User: The target is a tetratricopeptide repeat protein from Ignavibacteriota.

Target sequence: MLEKNKLTIAEEYLETAFQLQMNGKIDEAIENYKLSIEFFPTAQAYTFLGWALSKKGKIEDAIINCKIAIEIDPDFGNPYNDIGSYLVSLGRDDEAIDWFNKAIDAKNYIPRHFPYYNLGKVFEKRGKWFEAISFYNKAIELEPNYKPASDAVSQLTALMN

Starting minibinder: MLTKEELQEIFKSAKSADVDELEEAYKFLKENGGSDKEATELRFAIIYMIMDQEQSDDLDEDD

The predicted pose of the binder on its target:
């Protein structure tokens, strides 16, 4: 009963934080993500706190919070993808690839087409177009309506002619 | 009260939908007596979609 009440309160703080973030109030969002964690730590709250910190340019702190999320729930895939993206923003692409692959392998990921798309982008940037197309096609297989991936395949295919 | 099967179909449709369709599915679930657990899972899926799309958009930006 007490844990149920604390989790409910934590989820309400998550919703408040998300709304604040979508309205551009990033500092207030961070406060509410931290309140959520105080009431009941969840992998989601740490992941979203990392996301908010990244919007303030605090990329290393974002990675730290994602790693805490992974410690809480190793099967939750989204923080692996986030770490990959943050590492790319730091120019650490080789490390990012490993994290995107962990996201792909995670048992619980919604929506799973994003890490495949993100790998496509990294391999495209490296000039490895066949590998990039393979990853984009995986993203399309999972989400046929994801136009950025289908556009990328079309553009790369045209360049290879 | 919606059946488990109906809730699963809404959630499956939302997985292949854009953010606006996910928001409509969430509202439908809440208005038709979906369980708090399913509503929370769908809400998190919406948040993950928005977050992950922003992460991918950031990868498209040049240095």
């Amino acid at each position: 009963m007490l844990e149920k009440n604390k989790l409910t309160i934590a989820e309400e703080y998550l919703e408040t934080a998300f709304q604040l973030q979508m309205n551009g109030k990033i500092d207030e969002a961070i406060e509410n993500y931290k309140l959520s964690i105080e009431f009941f730590p969840t992998a989601q709250a740490y992941t979203f706190l990392g996301w908010a910190l990244s919007k303030k340019g605090k990329i290393e702190d974002a990675i730290i919070n994602c790693k805490i999320a992974i410690e809480i729930d190793p099967d939750f895939g989204n923080p692996y993808n986030d770490i990959g993206s943050y590492l790319v923003s730091l120019g650490r692409d080789d490390e990012a690839i490993d994290w995107f692959n962990k996201a792909i392998d995670a048992k619980n990921y919604i929506p799973r087409h994003f890490p495949y798309y993100n790998l496509g982008k990294v391999f495209e940037k490296r000039g490895k177009w066949f590998e990039a197309i393979s990853f984009y096609n995986k993203a399309i297989e999972l989400e046929p309506n994801y136009k950025p991936a289908s556009d990328a395949v079309s553009q790369l295919t045209a360049l290879m002619n | 009260m919606l059946t488990k099967e109906e809730l699963q179909e809404i959630f499956k449709s939302a997985k292949s939908a854009d953010v606006d369709e996910l928001e409509e599915a969430y509202k439908f679930l809440k208005e038709n007596g979906g369980s708090d657990k399913e509503a929370t899972e769908l809400r998190f899926a919406i948040i993950y979609m928005i977050m992950d799309q922003e992460q991918s958009d950031d990868l498209d930006e040049d240095d």

Advisor: Every structure and outcome here is a computed prediction, with no laboratory measurement behind it.

User: With isoleucine in place of Phe44, does the binder bind more or less avidly?

Advisor: Less avidly, by prediction, so the parent stays. Phenylalanine rests against the target's Leu14, Gln44 and Phe48, while isoleucine reaches only Gln44. The ring probably spans a patch that the smaller side chain cannot.

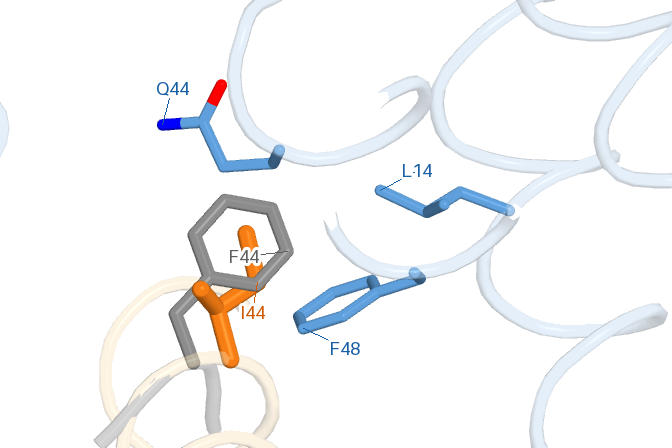
Isoleucine (orange) in place of Phe44 (gray), with target Leu14, Gln44 and Phe48 (blue). These views use one predicted model apiece and draw its polar contacts as dashes; the description keeps to bonds found in a majority of the models.

User: Would glutamine in place of Met49 count as affinity-maturing?

Advisor: No, predicted affinity stays flat, and methionine remains. Glutamine keeps contact with target Phe114 but loses Pro111, apparently at little cost.

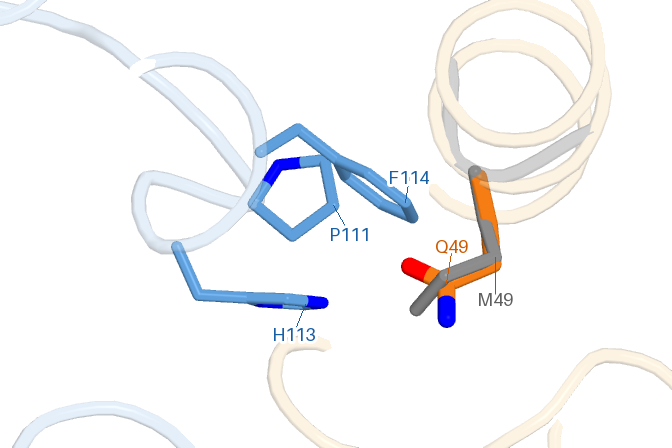
Glutamine in place of Met49, with target Pro111, His113 and Phe114.

User: What happens with methionine in place of Arg43 and serine in place of Leu59?

Advisor: Predicted binding weakens, so neither is kept. Methionine touches target Phe18 and Phe48 but forfeits arginine's salt bridge to Glu15. Serine loses leucine's contacts with target Val88 and Asn118. The binder also sits differently, further blurring each mutation's share.

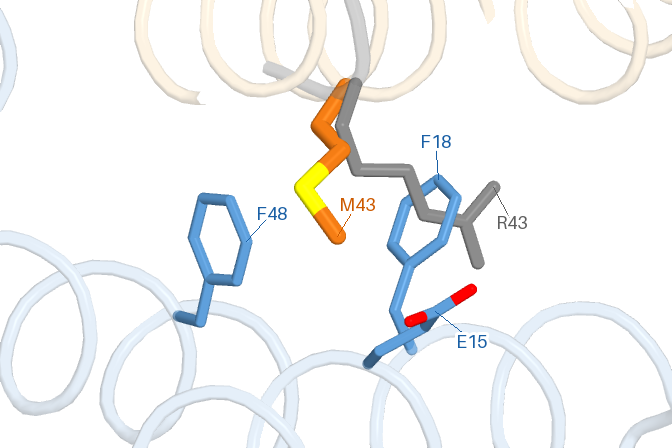
Methionine in place of Arg43, with the old binder overlaid on the new pose beside target Glu15, Phe18 and Phe48.

User: Would I regret ordering lysine in place of Met51 and phenylalanine in place of Asp52?

Advisor: No, modelled binding improves, and this candidate becomes the parent. Lysine still lies against target Phe48 and Trp51 and adds a salt bridge to Asp82. Phenylalanine gives up aspartate's hydrogen bonds to target Asn78 and Tyr109, touches Phe114 and Asn118, and removes a negative charge near Asp82. Either mutation may suit that acidic spot.

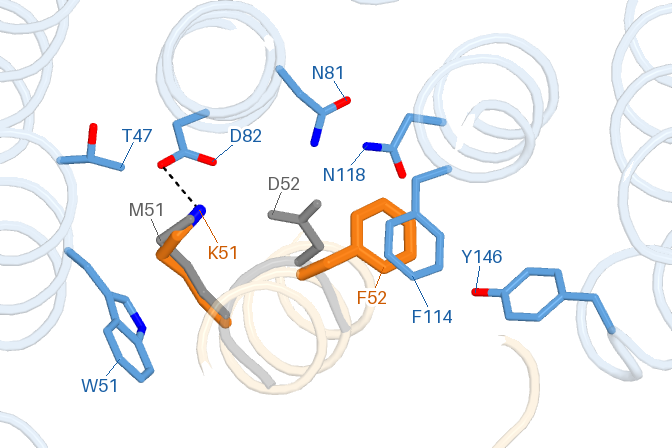
Lysine and phenylalanine in place of Met51 and Asp52, with target Trp51, Asp82, Phe114 and Asn118.

User: Tag serine in place of Asp36 plus valine in place of Ser56: better, worse or tie.

Advisor: Better, as computed, and both carry forward. Valine trades serine's hydrogen bonds with target Asn118 and Lys121 for packing against Tyr117 and Pro148, plausibly a good nonpolar fit. Binder position 36, in a loop, has no lasting target contact either way, but neither mutation is tested alone.

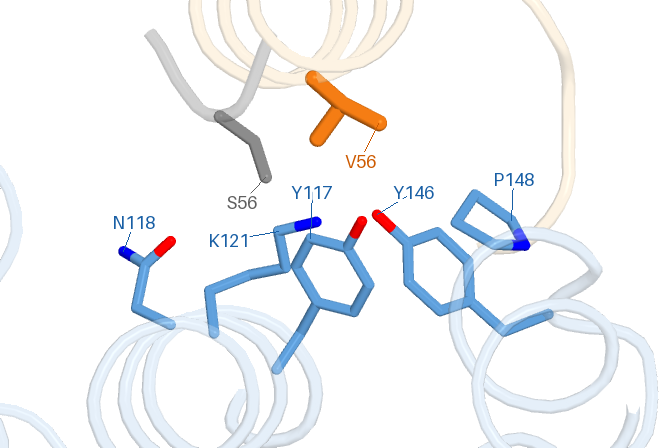
Valine in place of Ser56, with target Tyr117, Asn118, Lys121 and Pro148.

User: With phenylalanine in place of Tyr26 and leucine in place of Lys51, how well does it bind?

Advisor: Less well, the prediction says, so both are dropped. Phenylalanine still touches target Phe18 but lacks the hydroxyl that bonds to Glu15. Leucine nestles among target Phe18, Phe48 and Trp51 without the Asp82 salt bridge. Either polar loss could matter.

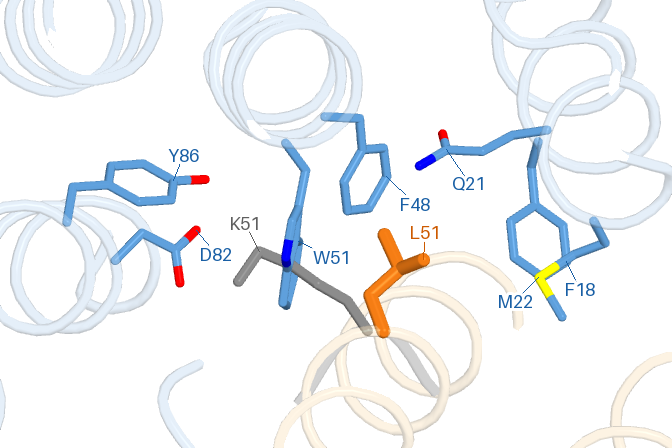
Leucine in place of Lys51, with target Phe18, Phe48, Trp51 and Asp82.

User: With isoleucine in place of Met49 and phenylalanine in place of Glu54, is binding more or less avid?

Advisor: Less avid in the model, so the parent stands. Isoleucine retains the contact with target Phe114, and phenylalanine keeps Met22 while adding Trp51. These local contacts don't explain the decline.

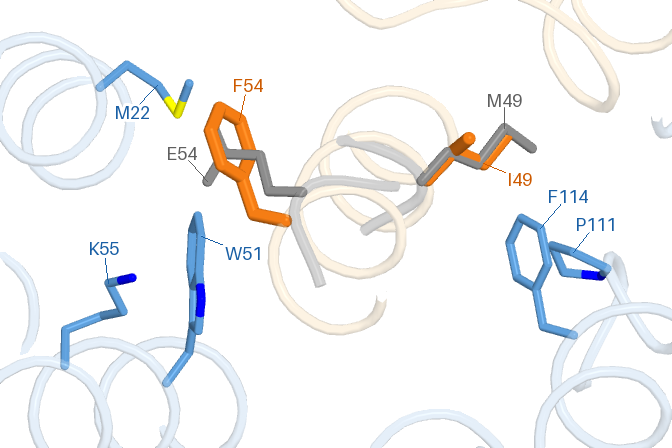
Isoleucine and phenylalanine in place of Met49 and Glu54, with target Met22, Trp51 and Phe114.

User: Would glutamate in place of Ser16 and arginine in place of Lys51 mature affinity?

Advisor: No, predicted affinity erodes sharply, and neither stays. Glutamate puts a negative charge beside target Glu143, which serine simply touches. Arginine preserves the salt bridge to target Asp82 and adds a hydrogen bond to Tyr86. Repulsion is a plausible cause, though arginine's bulk could contribute.

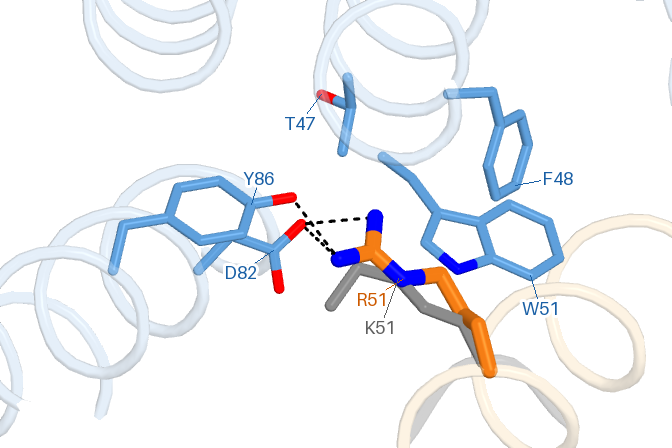
Arginine in place of Lys51, with target Trp51, Asp82 and Tyr86.

User: What happens if we go with alanine in place of Arg43?

Advisor: Predicted binding gets much weaker, so arginine stays. Alanine cannot form the salt bridge to target Glu15, which may be an anchor. This candidate cannot be placed reliably on the target, leaving its contacts unknown.

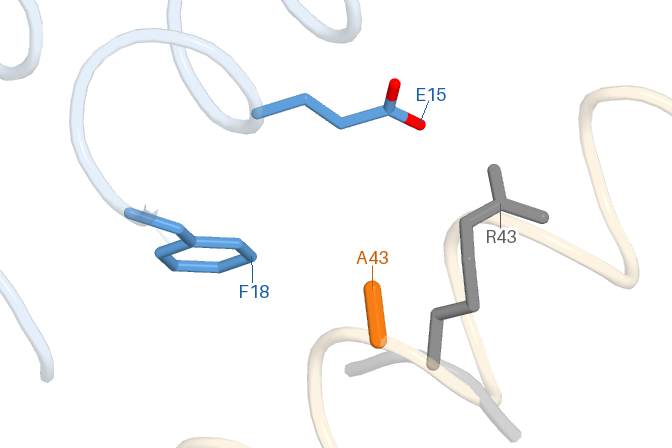
Alanine in place of Arg43, with target Glu15 and Phe18.

User: Is serine in place of Phe52 something I'd regret ordering?

Advisor: No, it improves predicted binding and joins the parent. Phenylalanine touches target Phe114, Tyr117 and Asn118; serine touches only Phe114. Lost packing doesn't explain a gain, but a small, neutral residue may let the binder settle more comfortably. Elsewhere, binder Glu23 now meets target Met22.

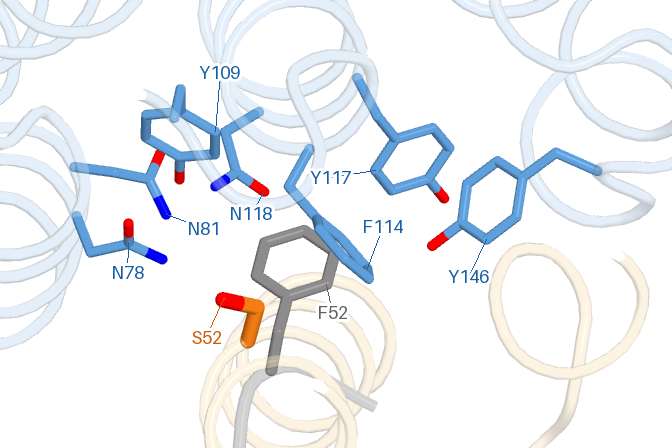
Serine in place of Phe52, with target Phe114, Tyr117 and Asn118.

User: Better, worse or tie: valine in place of Ile50 with glutamate in place of Asp62?

Advisor: Far worse, by prediction, and both are discarded. Valine keeps target Trp51 but exchanges Phe18 for Met22. Glutamate only grazes target Ser89, from a loop position previously without stable contact. This pair alone cannot show which mutation is responsible.

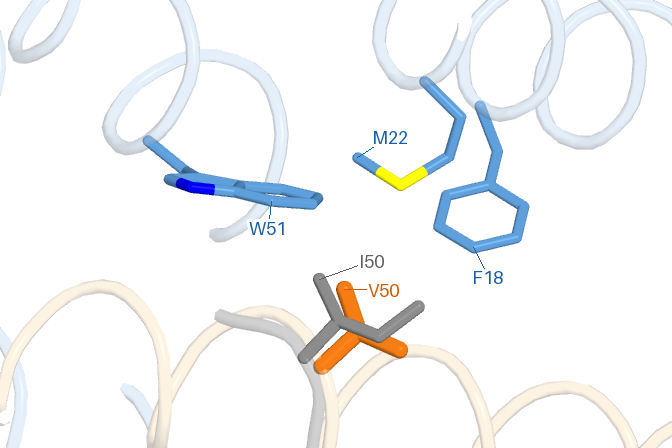
Valine in place of Ile50, with target Phe18, Met22 and Trp51.

User: With valine in place of Glu23, how well does it bind?

Advisor: About as well as before in the model, so glutamate remains. Both side chains lean on target Met22, suggesting that this contact needs no charge.

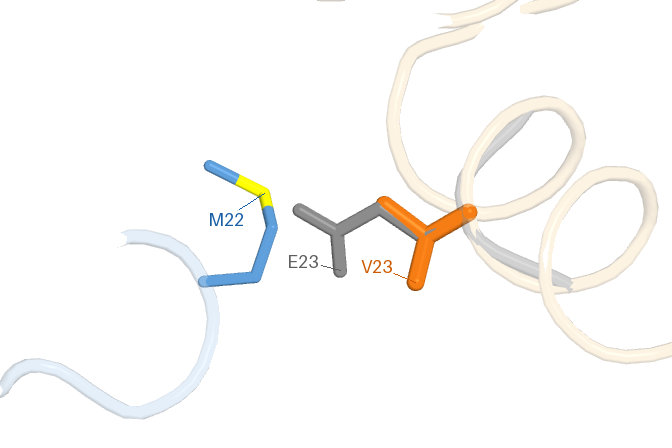
Valine in place of Glu23, with target Met22.

User: With only valine in place of Ile50, does it bind more or less avidly?

Advisor: Much less avidly, as computed, so isoleucine stays. Valine still touches target Phe18 and Trp51 and adds Met22, but binder Tyr26 loses its hydrogen bond to target Gln19. Isoleucine's extra carbon may support the surrounding fit, and its removal could account for the earlier pair's decline.

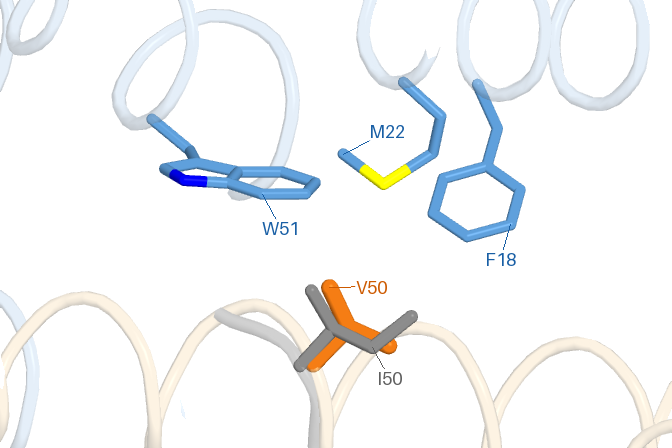
Valine in place of Ile50, with target Phe18, Met22 and Trp51.

User: Is histidine in place of Leu59 affinity-maturing?

Advisor: No, it greatly erodes predicted affinity and is dropped. Leucine sits against target Val88 and Asn118, whereas histidine meets only Ser85. A flat, more polar ring probably fills this spot poorly.

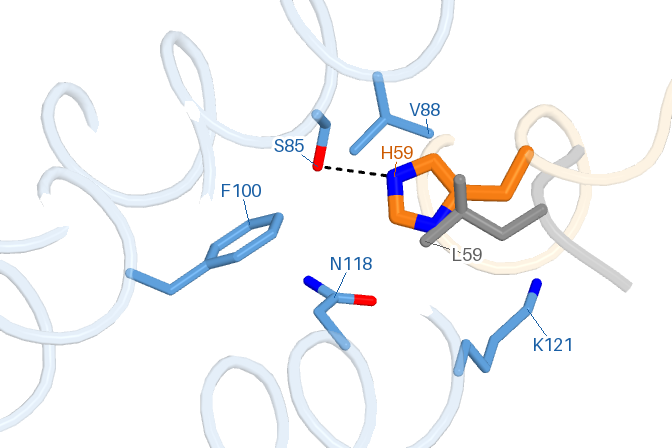
Histidine in place of Leu59, with target Ser85, Val88 and Asn118.

User: What happens with leucine in place of Met49?

Advisor: Predicted binding is roughly unchanged, and the parent stays. Leucine keeps target Pro111 and adds Phe114. As with glutamine, the position appears tolerant.

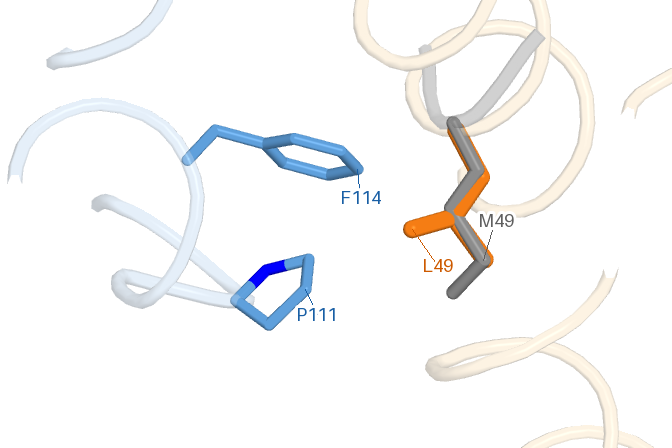
Leucine in place of Met49, with target Pro111 and Phe114.

User: Would I regret ordering glutamate in place of Asp62 alone?

Advisor: Not really; expected binding is unchanged, and aspartate remains. Aspartate has no steady partner, while glutamate just brushes target Val88, Ser89 and Lys125. Binder Asp63 gains a salt bridge to target Lys121, without evident benefit.

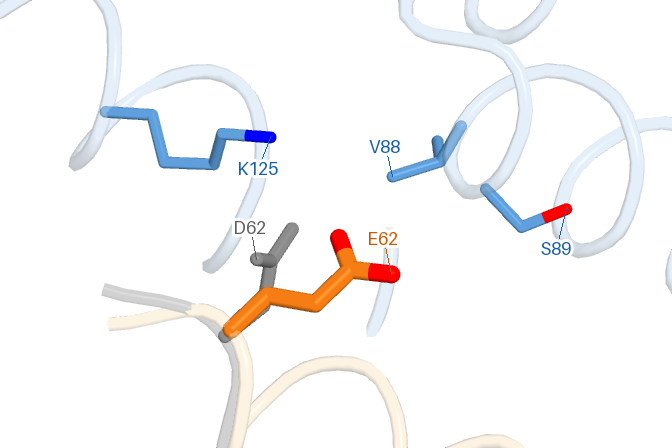
Glutamate in place of Asp62, with target Val88, Ser89 and Lys125.

User: Tag asparagine in place of Lys51: better, worse or tie.

Advisor: A predicted tie, so lysine stays. Asparagine still touches target Phe48 and Trp51 and replaces the salt bridge with hydrogen bonds to Asp82 and Asn78. A neutral polar partner for Asp82 may therefore suffice.

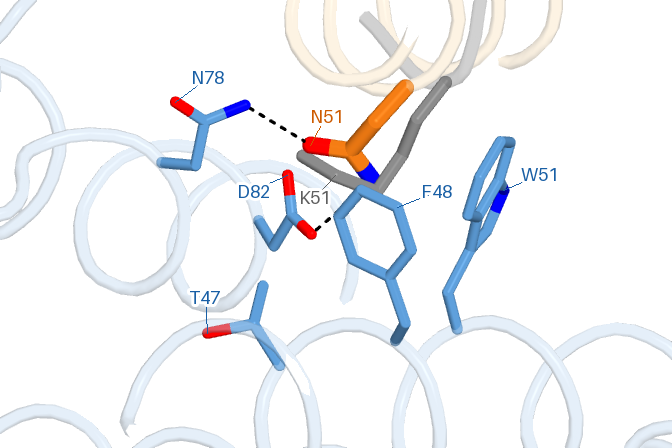
Asparagine in place of Lys51, with target Phe48, Trp51, Asn78 and Asp82.

User: Which design is best overall?

Advisor: The one with serine in place of Asp36, lysine in place of Met51, serine in place of Asp52 and valine in place of Ser56. It is predicted to bind far better than the start, with a confidently modelled interface.

Final sequence: MLTKEELQEIFKSAKSADVDELEEAYKFLKENGGSSKEATELRFAIIYMIKSQEQVDDLDEDD

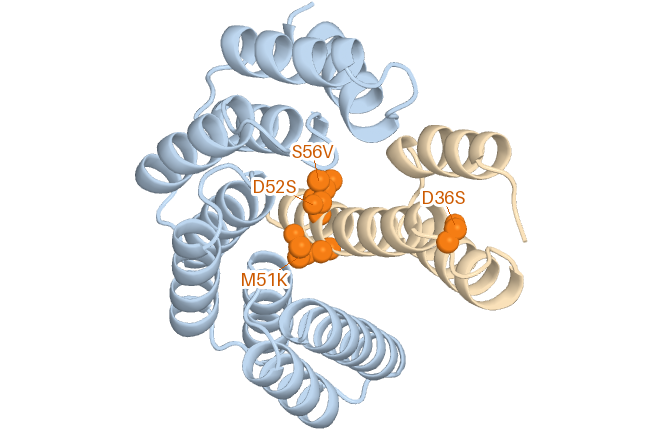
The final complex, with the target pale blue, the binder pale orange and side chains that differ from the start as orange spheres.

User: What does this target want from a binder?

Advisor: The predictions favor an interface carried mainly by the binder's third helix, with sizeable hydrophobic side chains: Phe44 against target Leu14 and Phe48, Ile50 against target Phe18 and Trp51, and Leu59 against target Val88. They also favor binder Arg43 opposite target Glu15, lysine or asparagine at binder position 51 facing target Asp82, and a small, neutral serine at binder position 52. Support for binder Tyr26, Ser36 and Val56 comes only from paired mutations, while positions 23, 49 and 62 tolerate the single mutations tried.

The predictions argue against shrinking binder Arg43, Phe44 or Ile50, against histidine at position 59 and, less certainly, against negative charges beside target Asp82 or Glu143.